A helical surface rich in lysine and arginine poses a mixed chemical problem: a binder has to accommodate long, flexible, positively charged side chains while covering the hydrocarbon that lies between them. The target here, small ribosomal subunit protein bS20 from Fibrobacterota, offers such a surface, and the binder is a nanobody of 121 residues. All structures are modelled, and every effect on binding is a prediction drawn from them, not a measurement.

Target sequence: MPSHKSCRKRIATSKKQNVRNRTAKSRMNTAIKRVLSAKDSTSAQTELKNAYSVIDKTAQAGIIHRNMAANRKASLAKAVRKIGA

Starting nanobody: EVQLVESGGGLVQAGGSLRLSCAASGRTSDIYTMGWFRQAPGKERTFVARILWDGGGTYYADSVKGRFTISRDNAKNTVYLQMNSLKPEDTAIYYCAAIVILEDYLVLDYWGQGTQVTVSS

Folding the sequences together gives this model.
């Protein structure tokens, strides 16, 4: 049977990773909302740069796949183009 | 998926007013912002006005500030564009758009079929 130490470490590691994952995904959501809430084209481009950084960091942490990161950046850029100002 | 239906377009004399409506149906709970765009003959589609669904504000193209007002009715999932002091250069097909943020952070845009606004001098 697996040792109690191995089980306890696995449970604790899973809880820590779950918190990291939720925090990173919340940061992505916040960054996306800031882009879509921008008042004009200049501020939208500034927020878009920040959103790219947050999405890329989330992928670098292994929380989302790099293909998903590329896809989400592309969809956000398309939406920014349509916001106007 | 979201369906958008515009109404309220028509022919109006310069200086007049018109009110457009855009009713949203389907999975409307994911809507983050809605807005209006317009396309004049032979021109690219351009931004007119946008409203945030979370109450964060409204935004307008410079060419319509002070004349157009965007508003919404939360109970009806409907956005309105009140257009006052209309000018011939406001003549266009007016499109409603909704931007949705899905739970996997995909941003999608949905568009209506458009409603014609014609302003005669």
């Amino acid at each position: 049977m697996p040792s109690h130490k191995s089980c306890r470490k696995r449970i604790a590691t899973s809880k820590k990773q779950n918190v990291r994952n939720r925090t990173a995904k919340s940061r992505m959501n916040t960054a996306i909302k800031r882009v879509l809430s921008a008042k004009d084209s200049t501020s939208a481009q500034t927020e878009l740069k920040n959103a790219y950084s947050v999405i890329d960091k989330t992928a670098q942490a292994g929380i989302i796949h790099r293909n998903m990161a590329a896809n989400r950046k592309a969809s956000l850029a398309k939406a920014v183009r349509k916001i106007g100002a | 998926e979201v369906q958008l239906v515009e109404s309220g377009g028509g022919l109006v004399q310069a200086g007049g007013s018109l009110r457009l409506s855009c009713a949203a149906s389907g999975r409307t709970s994911d809507i983050y912002t809605m807005g209006w765009f317009r396309q004049a003959p032979g021109k690219e589609r351009t931004f007119v006005a946008r409203i945030l669904w979370d109450g964060g504000g409204t935004y307008y193209a410079d060419s319509v500030k002070g004349r157009f007002t965007i508003s919404r009715d939360n109970a009806k999932n409907t956005v309105y564009l009140q257009m006052n002091s209309l000018k011939p250069e406001d003549t266009a097909i007016y499109y409603c758009a909704a931007i949705v943020i899905l739970e996997d952070y995909l941003v999608l845009d949905y568009w209506g079929q458009g409603t014609q606004v014609t302003v005669s001098s």

Residues are numbered sequentially along each chain, not by an antibody convention. At the start, the binder's CDR3 lies against target helices bearing I32, L36 and R72, and its D109 forms salt bridges with target K78 and K82. CDR1 meets target K33, L36 and S37, while CDR2 reaches the loop at A38 and K39. Each design is made from the incumbent, the best so far, and compared with it. Edits always refer to the binder.

The first design, Y32→L/R50→E, is far less likely to bind, by the model. In the incumbent, Y32 of CDR1 rests against target K33 and L36 and hydrogen-bonds to S37, while R50 of CDR2 donates a hydrogen bond to the target's A38 backbone and touches I83. The variant cannot be placed reliably, so its contacts are unknown. Leucine lacks the aromatic face and glutamate cannot donate that bond, but either edit could be responsible. Neither is kept.

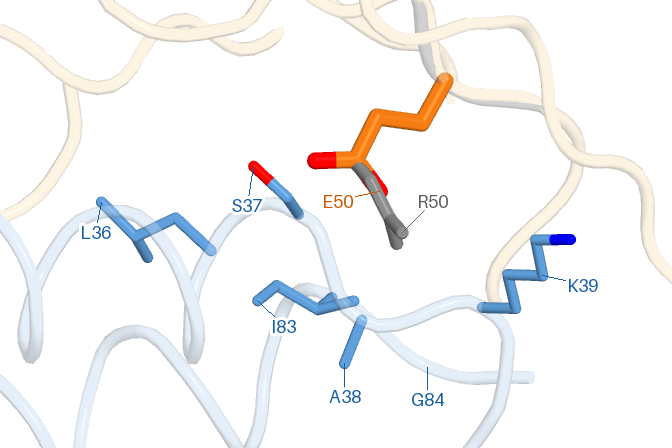
R50→E laid onto the earlier design's pose near target L36, S37, A38 and I83, with the old side chain gray, the new one orange and target residues blue. Here and below, any dashes link polar atoms that lie close in one sampled model; the text follows the consensus of the predictions, so the two can differ.

With I101→L, the modelled interaction is essentially unchanged. This CDR3 isoleucine touches target I32, K33 and L36, and leucine retains I32 and K33 but loses L36. The two isomers are similarly hydrophobic, which may explain why moving the branch matters little. The starting design remains the incumbent.

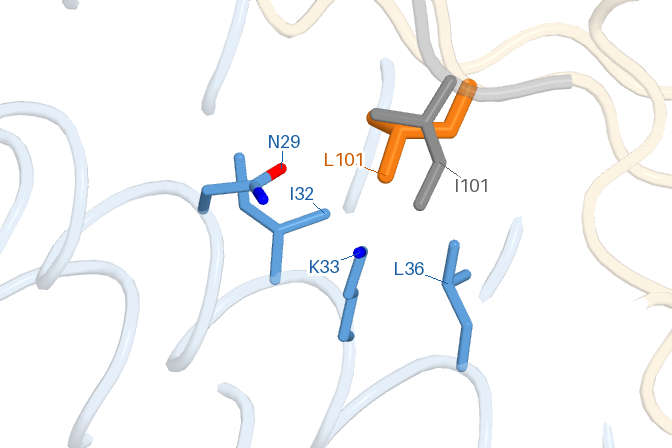
I101→L beside target N29, I32, K33 and L36.

Y32→F/I101→L is expected to help. Phenylalanine keeps the ring against target K33 and L36 while giving up the hydrogen bond to S37, and L101 behaves as before. Elsewhere, binder R50 gains a hydrogen bond to the target's L36 backbone, and binder D109 loses its close packing with K82. Since I101→L alone was neutral, the gain points to F32, by itself or in concert with the leucine. The ring appears more useful here than the hydroxyl. Both edits pass into the new incumbent.

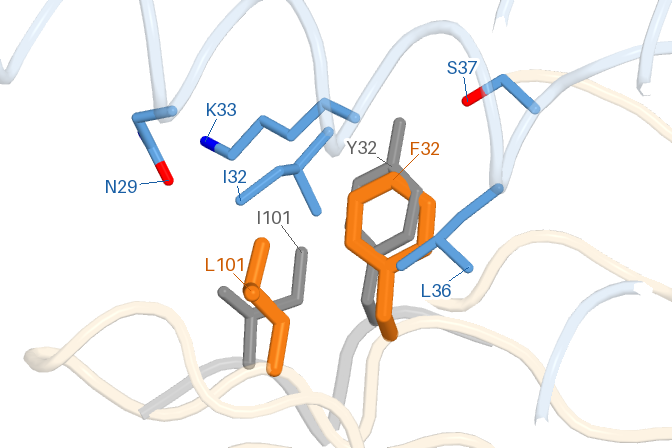
Y32→F/I101→L with target I32, K33, L36 and S37.

The modelled interaction gets stronger with E103→P. Neither residue at this CDR3 position makes a lasting contact with the target, so contacts do not explain the gain. Proline restricts the backbone and may help hold the loop in a suitable shape, although removing the charge could also contribute. P103 is carried forward.

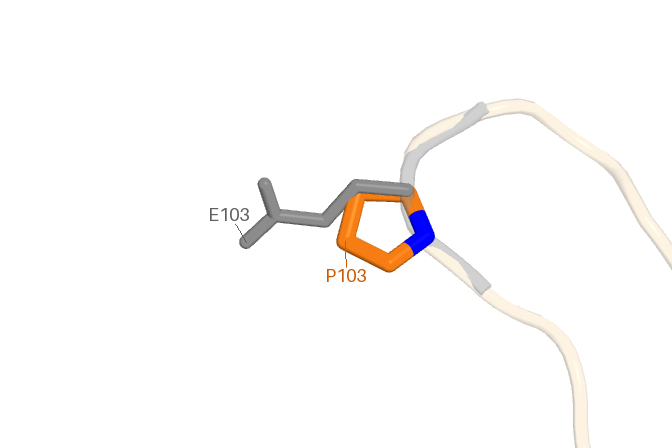
E103→P, with no target residue near enough to draw.

R50→P/Y59→F, a pair of CDR2 edits, is expected to hurt. R50 hydrogen-bonds to the backbone of target L36 and A38, whereas proline makes no sustained contact. F59 still lies against target K39 but lacks the hydroxyl through which Y59 bonds to the S37 backbone. Losing these donors to the target's main chain is a plausible cause, as is proline distorting the binder, and the two edits cannot be separated. The incumbent stands.

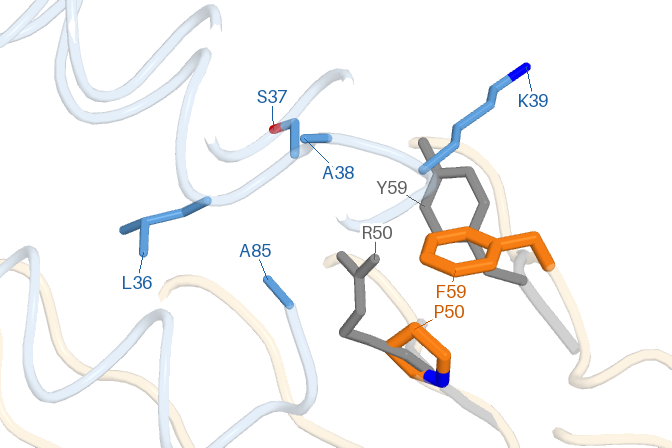
R50→P/Y59→F near target L36, S37, A38 and K39.

T33→S makes the nanobody more likely to bind, by the model. This CDR1 residue has no persistent target contact before or after losing its methyl group, but binder L101 now reaches target L36. The effect is presumably indirect, with the smaller side chain perhaps letting neighbouring loops settle differently. S33 joins F32, L101 and P103 in the incumbent.

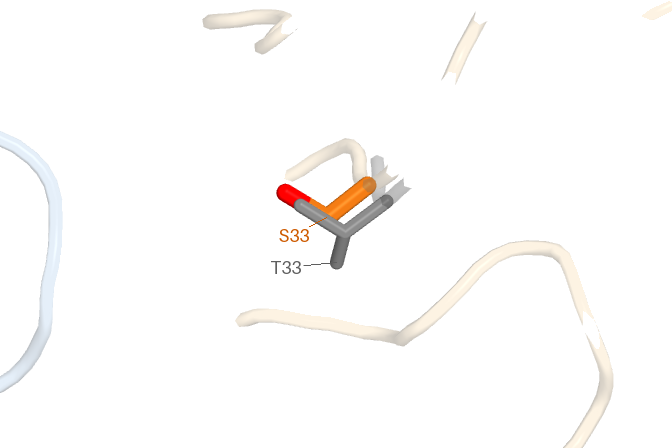
T33→S, with no target residue within drawing range.

G57→K/Y105→A is expected to make little difference. Position 57 in CDR2 stays clear of the target as either residue. Y105 in CDR3 covers target K25, M28 and N29, while alanine only grazes M28, N29, I32 and R72, and the backbone hydrogen bond from binder V107 to target S75 disappears. The large ring may contribute less than its footprint suggests, unless the lysine compensates. Neither edit is adopted.

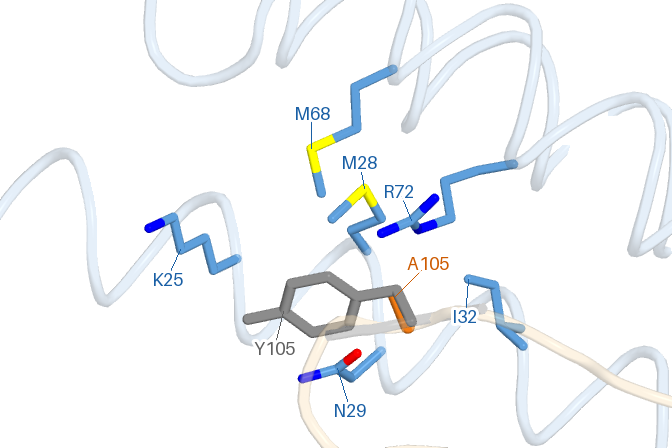
Y105→A among target K25, M28, N29, I32 and R72.

T58→A/Y105→G likewise leaves the modelled interaction about level. CDR2 position 58 does not engage the target in either form. Glycine gives up the tyrosine's packing and merely brushes target N29, I32 and R72, while the backbone of binder P103 gains a hydrogen bond to N29. That bond may offset some of the loss. The incumbent is retained.

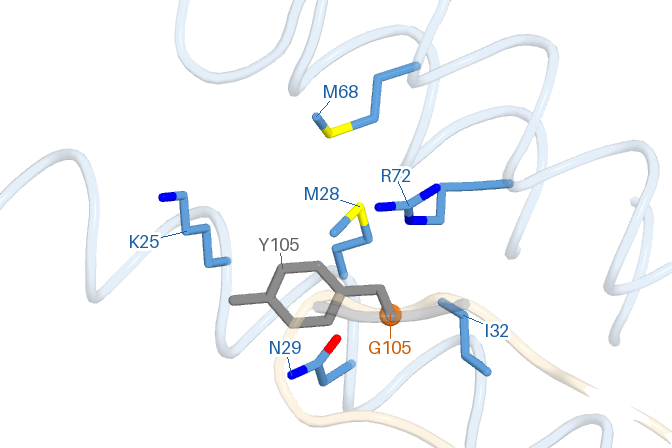
Y105→G near target K25, M28, N29, I32 and R72.

After D104→E, the design is about as likely to bind as before, by the model. D104 in CDR3 holds target R72 through a salt bridge and a backbone hydrogen bond, and the longer glutamate keeps only the latter. Binder F47 picks up target A85, and target I32 exchanges contact with L101 for contact with Y105. The salt bridge seems dispensable, perhaps because exposed charges are already well solvated. D104 stays.

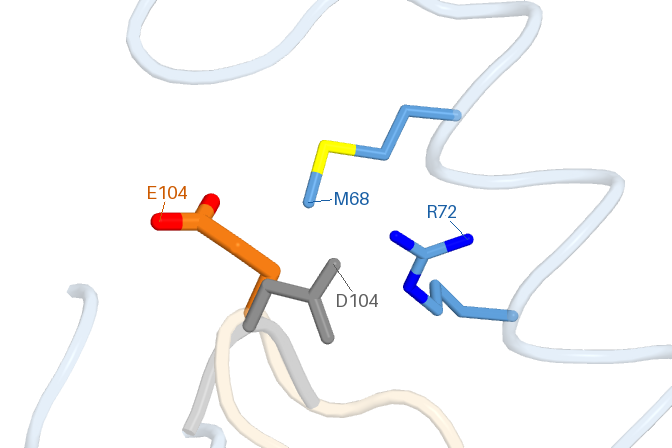
D104→E beside target M68 and R72.

Combining D104→E/Y105→A is expected neither to help nor to hurt. E104 again keeps the backbone bond to target R72 without the salt bridge, and now leans on M68. A105 retains only M28 of the tyrosine's partners, and binder V107 loses its bond to target S75. This stretch of CDR3 appears to accommodate several arrangements, and the incumbent is unchanged.

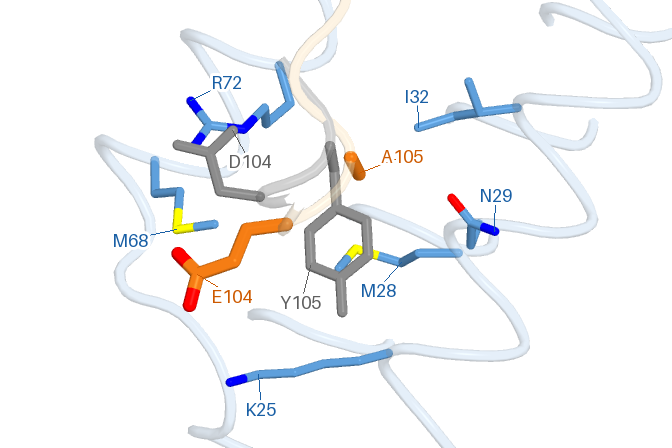
D104→E/Y105→A with target M28, N29, M68 and R72.

T58→A on its own has no appreciable predicted effect. Neither threonine nor alanine holds a contact with the target, so trimming this CDR2 side chain removes nothing evident from the interface. The edit is set aside.

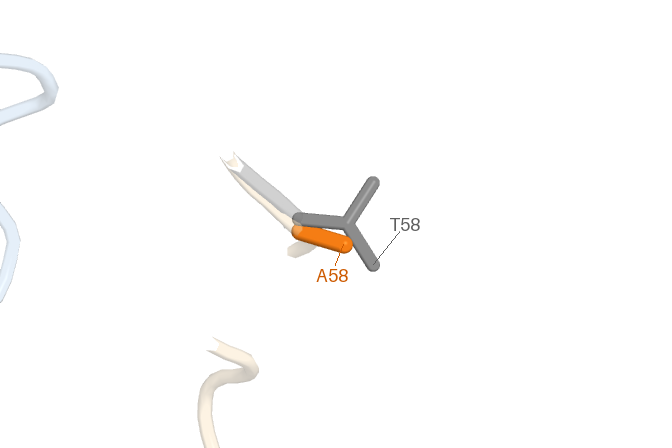
T58→A, shown without target residues because none is close enough.

The modelled interaction also holds steady with Y105→A alone. The ring's packing against target K25, M28 and N29 again gives way to glancing contact with M28, N29, I32 and R72. The earlier tolerance of alanine therefore did not depend on K57 or E104. With no gain on offer, the incumbent keeps its tyrosine.

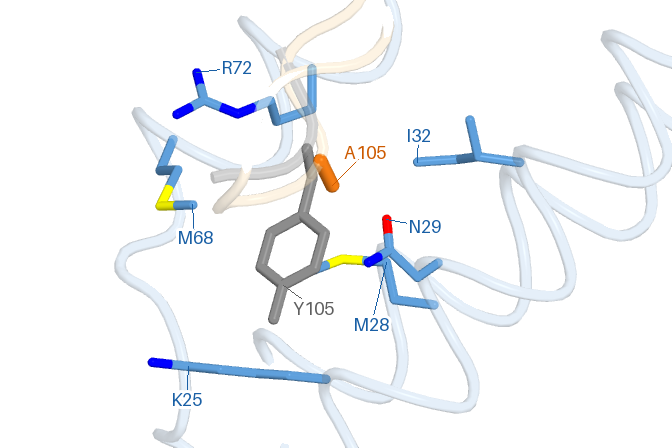
Y105→A facing target K25, M28, N29, I32 and R72.

Y105→G alone leaves binding about equally likely, by the model. The tyrosine's contacts are reduced to faint ones with target N29, I32 and R72, and the bond between the binder's P103 backbone and target N29 reappears, showing that it follows from the glycine. Position 105 apparently needs no side chain at all. The edit is not carried forward.

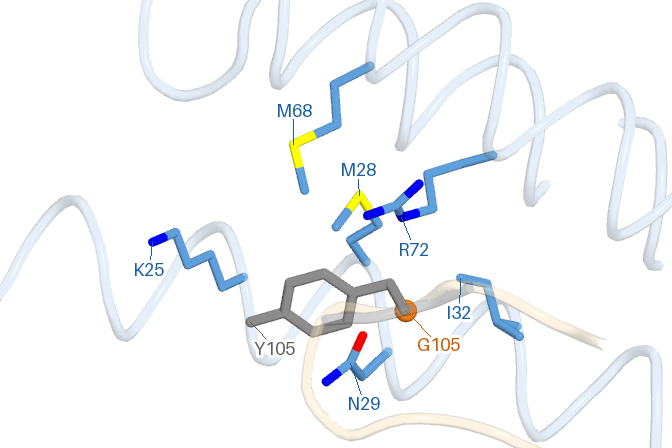
Y105→G in front of target K25, M28, N29, I32 and R72.

With V107→I, the modelled interaction gets weaker. This CDR3 valine sits among target L36, L76 and A79, with its backbone bonded to S75. Isoleucine keeps all of this and adds packing with I32 and S75, while binder Y105 also reaches I32. The added contact does not account for a loss. One inference is that valine already fills the space and an extra carbon crowds it. V107 remains.

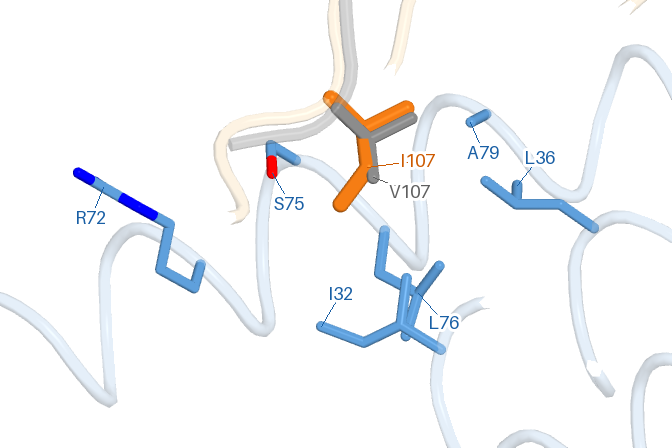
V107→I among target I32, L36, S75, L76 and A79.

L101→Q is expected to leave binding much as it is. Glutamine retains the leucine's contacts with target K33 and L36 but not I32. Binder F47 gains target A85 and Y105 gains R72, while F32 loses K33, D104 loses its salt bridge to R72, and V107 loses its bond to S75. Tolerance of isoleucine, leucine and glutamine suggests a partly exposed position that does not demand a purely hydrophobic residue. The incumbent keeps leucine.

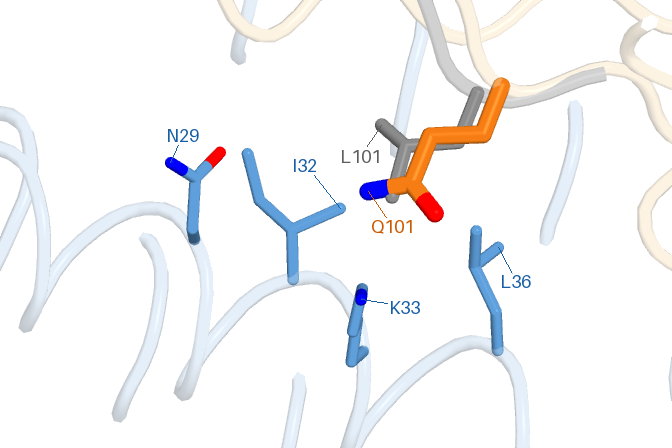
L101→Q next to target N29, I32, K33 and L36.

A97→E/Y105→V is expected to hurt severely. A97, at the base of CDR3, fits against target K82, whereas glutamate hardly reaches that lysine and forms no salt bridge with it. V105 trades the tyrosine's contact with target K25 for I32 and R72, keeping M28 and N29. Binder L101 loses target L36, V107 loses its bond to S75, and D109 loses its packing with K82. Because position 105 tolerates other substitutions, a larger, charged residue in the confined space at 97 is the likelier cause, though neither edit is tested alone. Both are discarded.

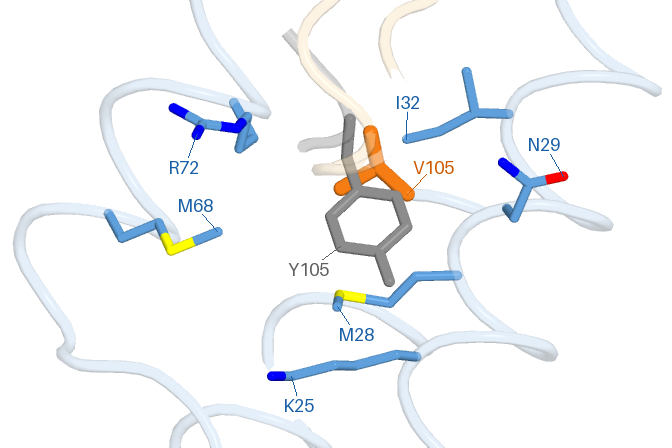
Y105→V against target M28, N29, I32 and R72.

The best design overall carries Y32→F/T33→S/I101→L/E103→P. By the model it is far more likely to bind than the starting nanobody, and its interface is predicted with confidence.

Final nanobody: EVQLVESGGGLVQAGGSLRLSCAASGRTSDIFSMGWFRQAPGKERTFVARILWDGGGTYYADSVKGRFTISRDNAKNTVYLQMNSLKPEDTAIYYCAAIVLLPDYLVLDYWGQGTQVTVSS

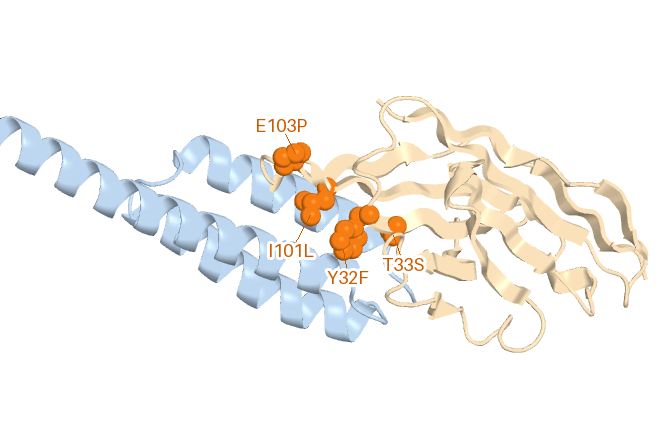
The whole final complex, with the target pale blue, the binder pale orange and the side chains that differ from the start as orange spheres.

The predictions favor a binder that gathers nonpolar side chains around target L36, using F32, I99, L101 and V107. Position 32 does best with an aromatic ring lacking a hydroxyl, and 107 with compact valine, while 101 is more permissive. Beside this patch, hydrogen-bond donors at binder R50 and Y59 engage the target backbone from L36 to A38. Target K82 is surrounded by binder F37, A97, I99 and W111, and D109 pairs with both it and K78, although these contacts are largely untested individually.

Away from direct contact, the models prefer serine at binder position 33 and proline at 103. They are largely indifferent to the ring at 105 and to the salt bridge from 104 to target R72. They argue against enlarging V107 and, less certainly because the edits came in pairs, against removing the CDR2 donors or placing glutamate at 50 or 97. Basic as this target is, the predictions favor close fit and backbone hydrogen bonds over added negative charge.